# Computed single-domain binder design against a DUF6388 family protein

The target is a DUF6388 family protein from Enterobacteriaceae; the chain shown may be one domain of it.

Target sequence: MKTRKQCFEDARQLFISSNQVFIENIQNDAKSIASILGITEDDFINEEVNKAFMKHLDTLPGNSTVRIIEMMAPDEATKKALLLEYYQEISSVLGIPFETYLKENHITL

The binder is a nanobody, a single antibody domain of 115 residues that reaches its target mainly through three loops, CDR1, CDR2 and CDR3. Residues are numbered sequentially along each chain, not by an antibody scheme.

Starting design: EVQLVESGGGLVQTGDSLRLSCAASGSSLRILIAAWFRQAPGKQRELVARVLSDSSPAYADFAKVRFTISRDTAKQTVYLQMSSLRPEDTAVYYCAVLDFFGAYWGQGTQVTVSS

Predicted structure:
């Protein structure tokens, strides 16, 4: 089954392919900046792309994780399973019962 | 993979202060939620404090006055400042974080408060 990490990577690759001029600018900057920072060109590029992608996700309405799952899950069964997993993880880290989290946030799966 | 490194636990006296640290390392992109839990012997794990990325912290009733959660986003580190420690605060303290990829838990750090 497709994972949340795979959904994230698919969305990231779509972002890259849709913003090629921006990505080329990052690649050109890496040639001069990475050695100054003491990192590889690939590490510089990866960090800058990740920052830009996360900023892009912040422009989307609602929860970024939910949006990526909705966009990248291959079918309804996988989408529901990934959302369930995510909401269970949120509730556990918040220290509240799962059913309470769903009720208070008006989530129906 | 995100790894959480907890530190700052130990044996202290009633009334002492202690600062716990939880450093997130590895491939974490952005921590969305950070929390501290504790588990005393024979008891269920319980929330101590939590903080969302841009919200005021929330605390369990026993922690509201004596404990402070904070975070340093530049260092990806979460802290729990504990003051006026009491023997009933004796527990294993766990750090938990949520990022985009999942929820992660530290190994726990022992805090022991003697009378």
């Amino acid at each position: 089954m497709k994972t949340r990490k795979q959904c994230f990577e698919d969305a990231r690759q779509l972002f890259i392919s849709s913003n090629q001029v921006f990505i080329e600018n990052i690649q050109n900057d890496a040639k001069s900046i990475a050695s100054i920072l003491g990192i590889t060109e690939d590490d510089f590029i990866n960090e800058e792309v990740n920052k830009a992608f996360m900023k892009h996700l912040d422009t989307l309405p609602g929860n970024s994780t939910v949006r990526i799952i909705e966009m990248m899950a291959p079918d309804e069964a996988t989408k529901k399973a990934l959302l369930l997993e995510y909401y269970q993880e949120i509730s556990s880290v918040l220290g509240i019962p799962f059913e309470t989290y769903l009720k208070e946030n008006h989530i129906t799966l | 993979e995100v790894q959480l490194v907890e530190s700052g636990g130990g044996l202290v006296q009633t009334g002492d202060s202690l600062r716990l640290s939880c450093a997130a390392s590895g491939s974490s992109l952005r921590i969305l939620i950070a929390a501290w839990f504790r588990q005393a012997p024979g008891k269920q794990r319980e929330l101590v404090a939590r903080v969302l990325s841009d919200s005021s912290p929330a605390y369990a009733d026993f922690a509201k006055v004596r404990f402070t959660i904070s975070r340093d986003t530049a260092k990806q580190t979460v802290y729990l400042q504990m003051s006026s420690l009491r023997p009933e605060d004796t527990a294993v303290y766990y750090c938990a974080v949520l990022d985009f990829f999942g929820a992660y838990w530290g190994q726990g750090t022992q805090v022991t408060v003697s009378s």

All structures and outcomes here come from computer prediction; nothing has been measured in an assay.

In the starting model, the nanobody sits on a mostly helical face of the target. Its CDR1 residues I33 and A35 and framework residue F37 rest on a greasy patch around the target's I90, V93 and L94. Also in CDR1, L29 touches F8, while R30 contacts M54 and forms a salt bridge with D58. In CDR2, R50 and L52 lie against L94. In CDR3, A96 meets V93, L98 meets E89 and I90, and A103 meets E89. F100 packs among F8, T65 and I68, with a backbone hydrogen bond to R4, and F101 covers K5 and F8. Each step below is compared with the parent sequence, the best design up to that point.

1. Step 1 makes one CDR1 mutation, A35->S. It is predicted to strengthen binding, and becomes the parent sequence. A35 only touches the target's V93. S35 keeps that contact and adds a side-chain hydrogen bond to the backbone of V93. The likely benefit is a polar group gained at almost no cost in size. Elsewhere, the binder's S28 gains a hydrogen bond to N50.

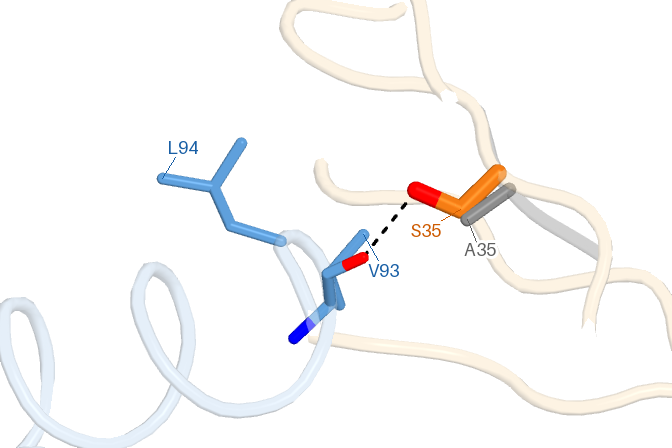
Close-up of A35->S near target residues V93 and L94, with the old side chain gray, the new one orange and the target blue. The close-ups each come from a single predicted structure, whose polar contacts are dashed; the description keeps to bonds found in a majority of the models.

2. Step 2 combines I33->K and S35->H in CDR1 with F100->M and F101->Y in CDR3. The set is predicted to weaken binding greatly, so the parent sequence stands. In the parent, I33 lies on I90, V93 and L94, S35 bonds to V93, F100 fills a pocket lined by F8, M54, S64, T65 and I68, and F101 covers K5 and F8. None of the four replacements is placed reliably by the model. A charged lysine in the greasy patch is a plausible problem, but the four effects cannot be separated.

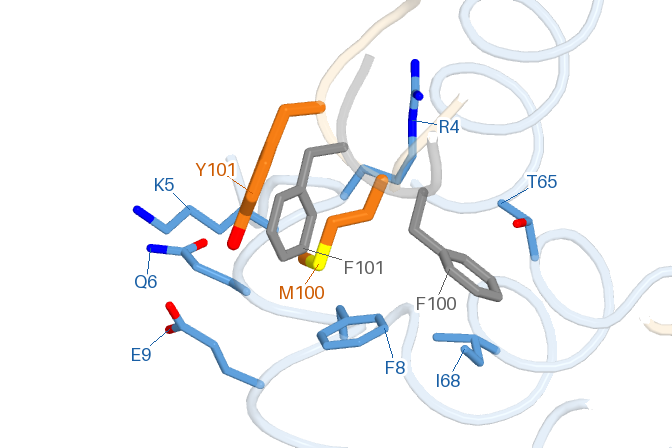
Close-up of F100->M and F101->Y, with target residues R4, K5, Q6, F8, E9, T65 and I68.

3. Step 3 tests S35->D alone. It is expected to be a much weaker binder, and the parent sequence is kept. S35 hydrogen-bonds to the backbone of V93 and rests on its side chain; D35 has no dependable position in the model. Aspartate is close to serine in size but carries a negative charge, which probably sits badly against the nonpolar V93.

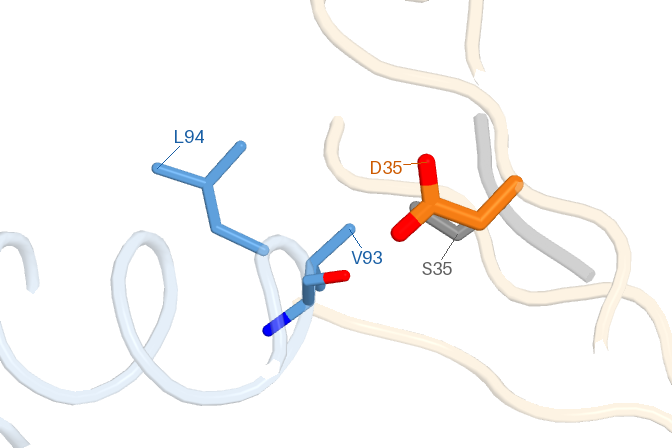
Close-up of S35->D, with target residues V93 and L94.

4. Step 4 joins S28->N and L32->V in CDR1 with V97->I and G102->A in CDR3. Affinity is expected to fall sharply, and the mutations are dropped. S28 loses its hydrogen bond to N50, and N28 makes only a faint contact with E47. The other three positions have slight contacts at most, before and after. The larger changes lie nearby: L29 leaves F8, I33 leaves I90 and F100 leaves T65, although L98 gains V93 and W105 gains S92. Which mutation causes this is not resolved.

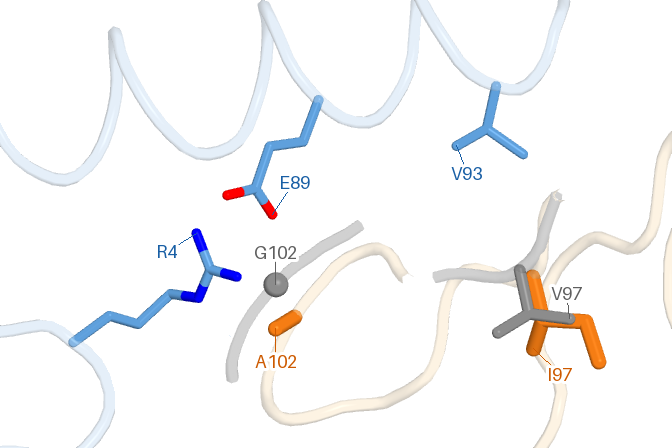
Close-up of G102->A and V97->I, with target residues R4, E89 and V93.

5. Step 5 replaces one CDR3 residue, L98->Y. This is predicted to weaken binding by a large margin, leaving the parent sequence unchanged. L98 sits on E89 and I90, a mixed spot with one acidic and one greasy neighbor. Y98 cannot be placed with confidence. Its ring is probably too large for the space that leucine fills.

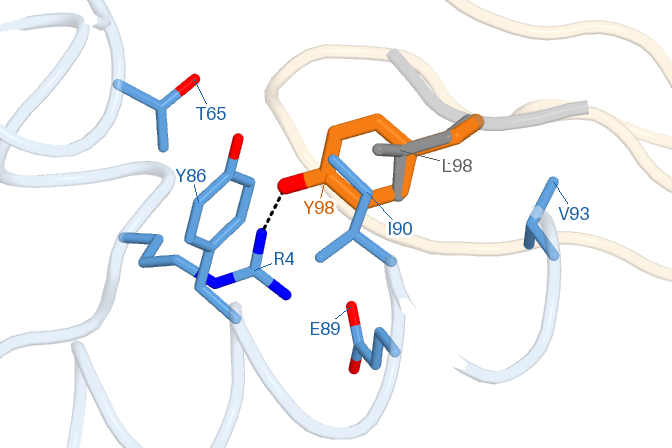
Close-up of L98->Y, with target residues R4, T65, Y86, E89, I90 and V93.

6. Step 6 makes the mutation A103->H, near the end of CDR3. The result is expected to be a far weaker binder and is not carried forward. Locally little seems wrong: H103 keeps the contact with E89 made by A103 and adds V93. Further away, S28 loses its bond to N50, L29 loses F8 and A96 loses V93, while L98 gains V93. The bulkier side chain may push the nanobody out of its earlier seating.

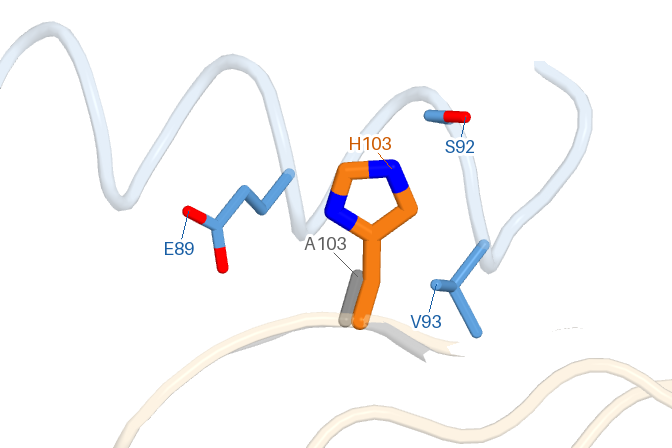
Close-up of A103->H, with target residues E89, S92 and V93.

7. Step 7 pairs R30->K in CDR1 with A103->Y in CDR3. The pair is predicted to reduce affinity severely, and the parent sequence remains. R30 touches M54 and pairs with the acidic D58; A103 rests on E89. Neither K30 nor Y103 has a trustworthy placement. Lysine keeps the positive charge, so the large tyrosine is the more obvious suspect, though the pair does not prove it.

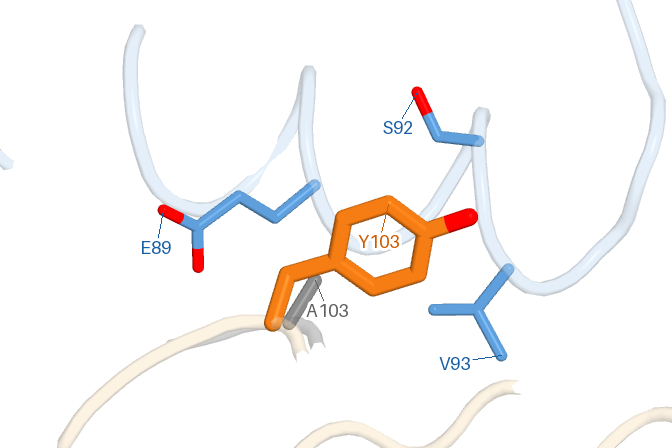
Close-up of A103->Y, with target residues E89, S92 and V93.

8. Step 8 introduces L29->H in CDR1 and L98->I in CDR3. Together they are expected to reduce affinity by a wide margin, so neither is retained. H29 still touches F8 and adds M54, while I98 keeps E89 and I90 and adds V93. F100 also gains L57. Against this, I33 loses V93, and a backbone hydrogen bond to R4 passes from F101 to D99. These contacts do not explain so large a drop.

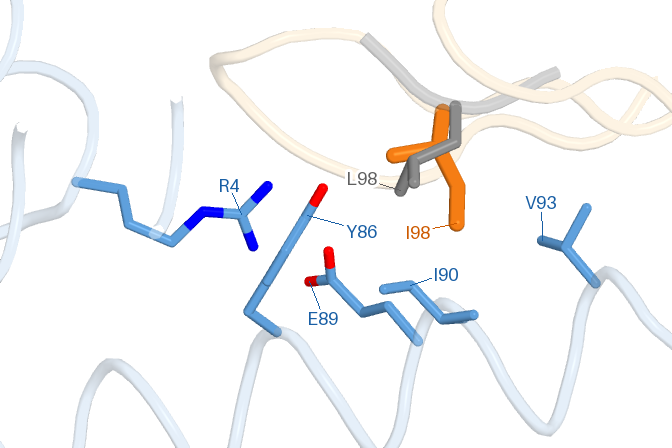
Close-up of L98->I, with target residues R4, Y86, E89, I90 and V93.

9. Step 9 changes a single CDR3 glycine, G102->L. Binding is predicted to become much weaker, and the glycine stays. G102 lies close to R4 and E89 but makes only slight contact with them. The model gives L102 no clear position. A bulky nonpolar side chain probably has no suitable room between these two charged residues.

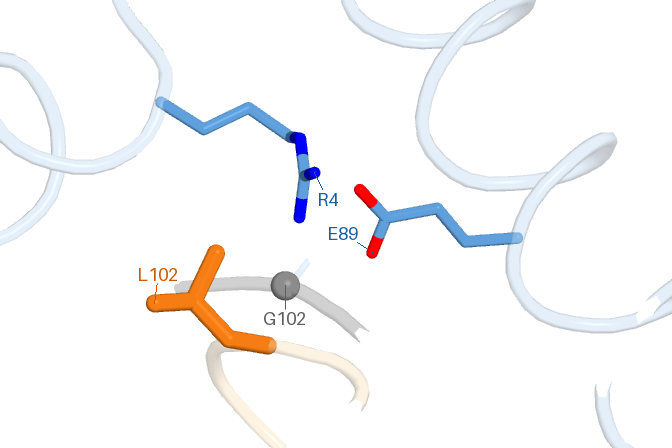
Close-up of G102->L, with target residues R4 and E89.

10. Step 10 groups S28->N, R30->S and S35->A in CDR1 with P57->T in CDR2. The combination is expected to be a much weaker binder, and the parent sequence carries on. S28 bonds to N50, R30 pairs with D58 and S35 bonds to the backbone of V93; P57 has no steady contact. All four new residues are uncertainly placed. Serine at 30 cannot replace arginine's charge, a likely loss, but its share of the result is unknown.

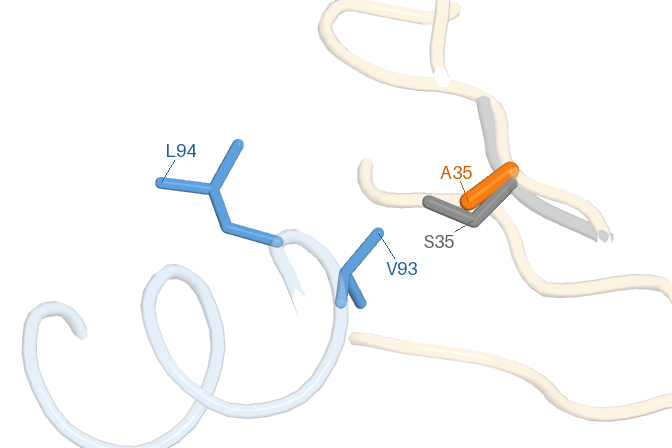
Close-up of S35->A, with target residues V93 and L94.

11. Step 11 combines L32->N in CDR1, R50->A in CDR2, and A96->Q and F101->I in CDR3. It is predicted to weaken binding heavily and is set aside. R50 hydrogen-bonds to the backbone of L94 and lies on its side chain, A96 touches V93, and F101 covers K5 and F8; L32 contributes little. No replacement has a well-defined pose. Alanine at 50 is too short and nonpolar to supply arginine's hydrogen bond, which may be part of the cost.

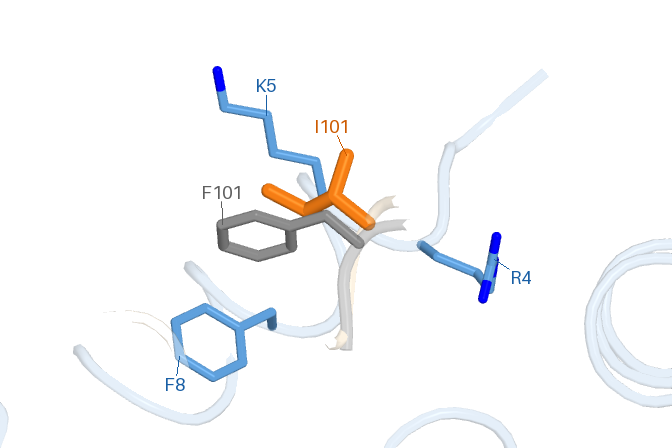
Close-up of F101->I, with target residues R4, K5 and F8.

12. Step 12 tests F100->H on its own. Predicted affinity is essentially unchanged, so the parent sequence keeps its phenylalanine. H100 retains the backbone hydrogen bond to R4 and the contacts with F8 and M54. It gives up S64 and I68, but forms a hydrogen bond to T65. L98 gains V93, whereas S28 loses N50, L29 loses F8 and L52 loses L94. Histidine is also a flat ring, and its new polar contact may offset the lost greasy ones.

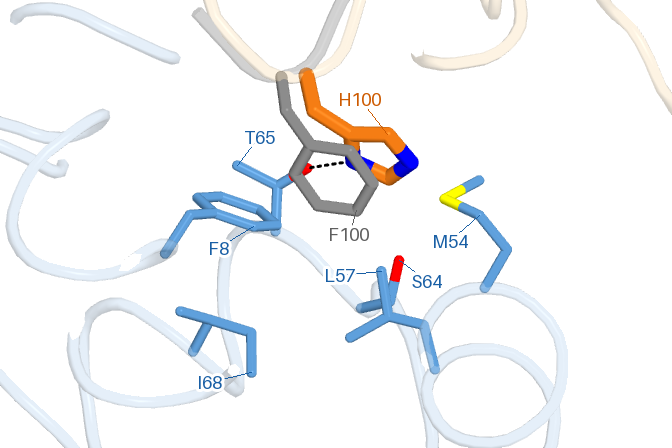
Close-up of F100->H, with target residues F8, M54, L57, S64, T65 and I68.

13. Step 13 returns to position 98 with L98->E. The mutant is expected to bind far more weakly, and the leucine remains. E98 forms a salt bridge with R4 and touches Y86 and V93, but it also lies close to E89. Two negative charges side by side probably repel, offsetting the attraction to R4. S28 also loses its bond to N50, and A96 loses V93.

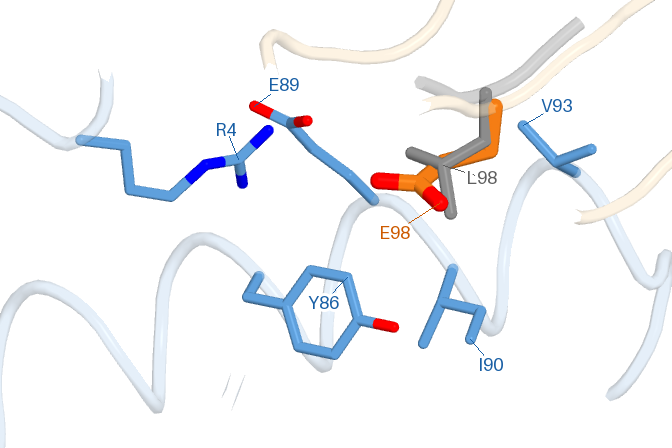
Close-up of L98->E, with target residues R4, Y86, E89, I90 and V93.

14. Step 14 brings together S28->T in CDR1, L52->E and S56->T in CDR2, and V97->I in CDR3. The set is predicted to enhance affinity, and all four mutations enter the parent sequence. T28 lacks the N50 hydrogen bond that S28 makes. E52 still lies on L94, T56 is as free of the target as S56, and I97 keeps only a slight contact with V93. L98 now reaches V93 as well. This modest gain does not fully account for the improvement, and no single mutation can be credited.

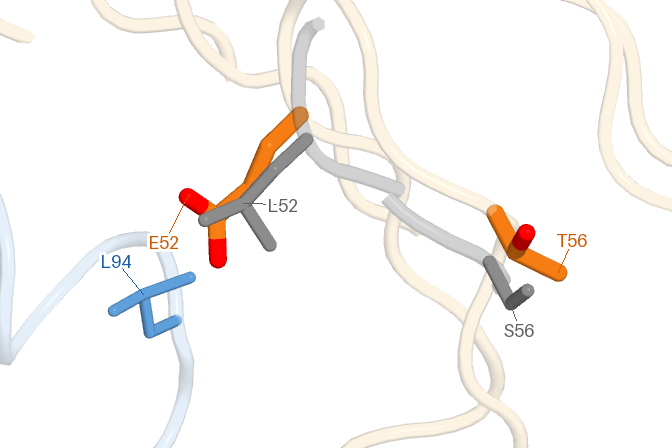
Close-up of L52->E and S56->T, with target residue L94.

15. Step 15 combines R30->V and S35->H in CDR1, E52->N in CDR2 and F101->Y in CDR3. It is expected to be a much weaker binder, so the parent sequence holds. R30 pairs with D58, S35 bonds to the backbone of V93, E52 rests on L94, and F101 covers K5 and F8. The four new side chains all lack a reliable placement. Valine cannot form the charge pair with D58, a probable loss, though the other three changes may matter too.

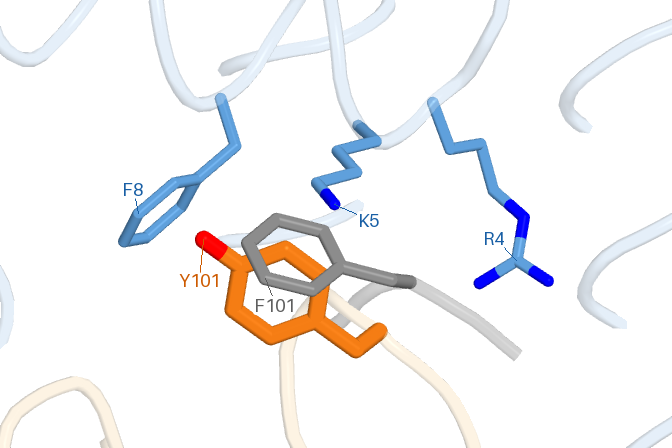
Close-up of F101->Y, with target residues R4, K5 and F8.

16. Step 16 applies R30->K in CDR1, R50->K and E52->F in CDR2, and F101->L in CDR3. Binding is predicted to weaken, though less drastically than in the step before, and the parent sequence is kept. K30 preserves the M54 contact and the D58 salt bridge, K50 preserves both interactions with L94, and F52 still touches L94. L101 stays on K5 and F8, but the backbone hydrogen bond from this position to R4 disappears. That loss may contribute; the grouping leaves its weight open.

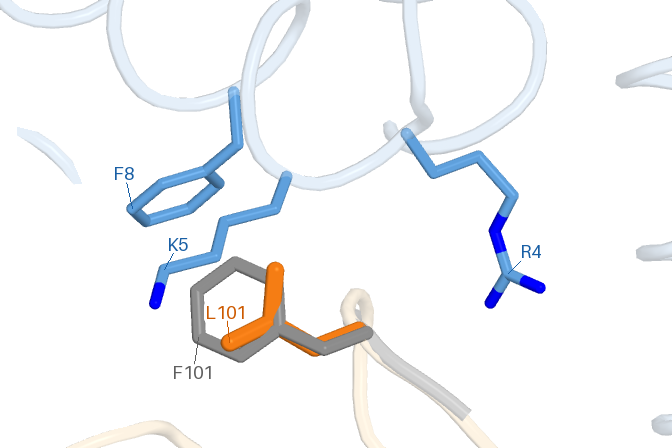
Close-up of F101->L, with target residues R4, K5 and F8.

17. Step 17 makes two mutations, A34->G in CDR1 and P57->T in CDR2. The pair is predicted to strengthen binding and joins the parent sequence. Neither position has a steady target contact before or after, and E52 even loses its contact with L94. The contacts therefore offer no explanation, and the two mutations cannot be told apart.

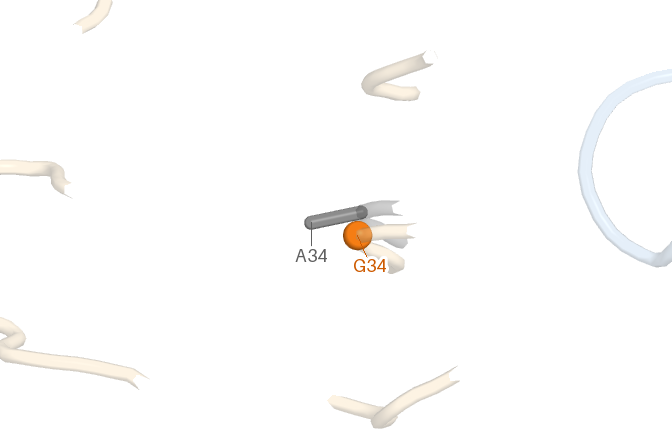
Close-up of A34->G, with no target residue close enough to be drawn.

The best design overall is the one from step 17. It carries A34->G, A35->S, S28->T, L52->E, S56->T, P57->T and V97->I, and is predicted to bind far more strongly than the starting design.

Final design: EVQLVESGGGLVQTGDSLRLSCAASGSTLRILIGSWFRQAPGKQRELVARVESDSTTAYADFAKVRFTISRDTAKQTVYLQMSSLRPEDTAVYYCAILDFFGAYWGQGTQVTVSS

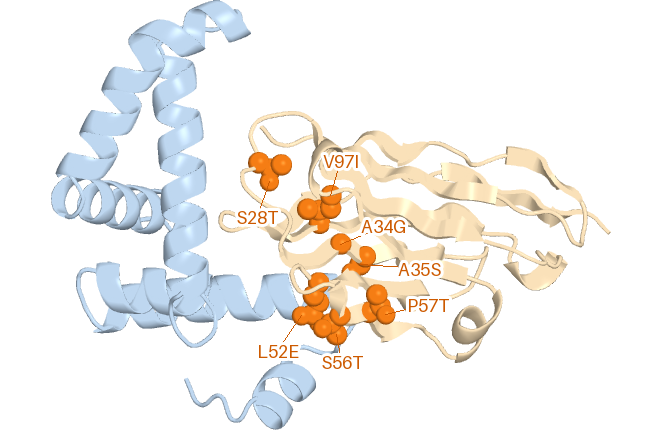
The whole final complex, with the target pale blue, the binder pale orange and the side chains that differ from the start shown as orange spheres.

This target presents a greasy patch, I90, V93 and L94, bordered by charged residues. The predictions favor a small, neutral, hydrogen-bonding side chain at 35: serine improves on alanine by itself, aspartate alone does badly, and histidine appears only in failing groups. At 98 they favor leucine, which in the final model touches E89, I90 and V93. Tyrosine and glutamate each fail there alone, while isoleucine was tried only alongside L29->H.

Near E89, small residues look safest. Histidine at 103 and leucine at 102 each fail alone; tyrosine at 103 and alanine at 102 fail only in company. At 100, a flat ring suits the pocket around F8, M54 and I68, with phenylalanine and histidine predicted to be about equal. Phenylalanine at 101 is worth keeping, since every group that replaces it does worse, but its own effect is never isolated.

Positive charge at 30, facing D58, and at 50, beside L94, is a sensible default. Lysine can keep the same contacts at both, yet the groups containing it still lose. I33 also belongs to the greasy contact, though its only replacement, lysine, came with three other mutations. Finally, the gains from steps 14 and 17 came largely from positions with little or no target contact, so such positions merit testing even when the interface gives no reason to expect a benefit.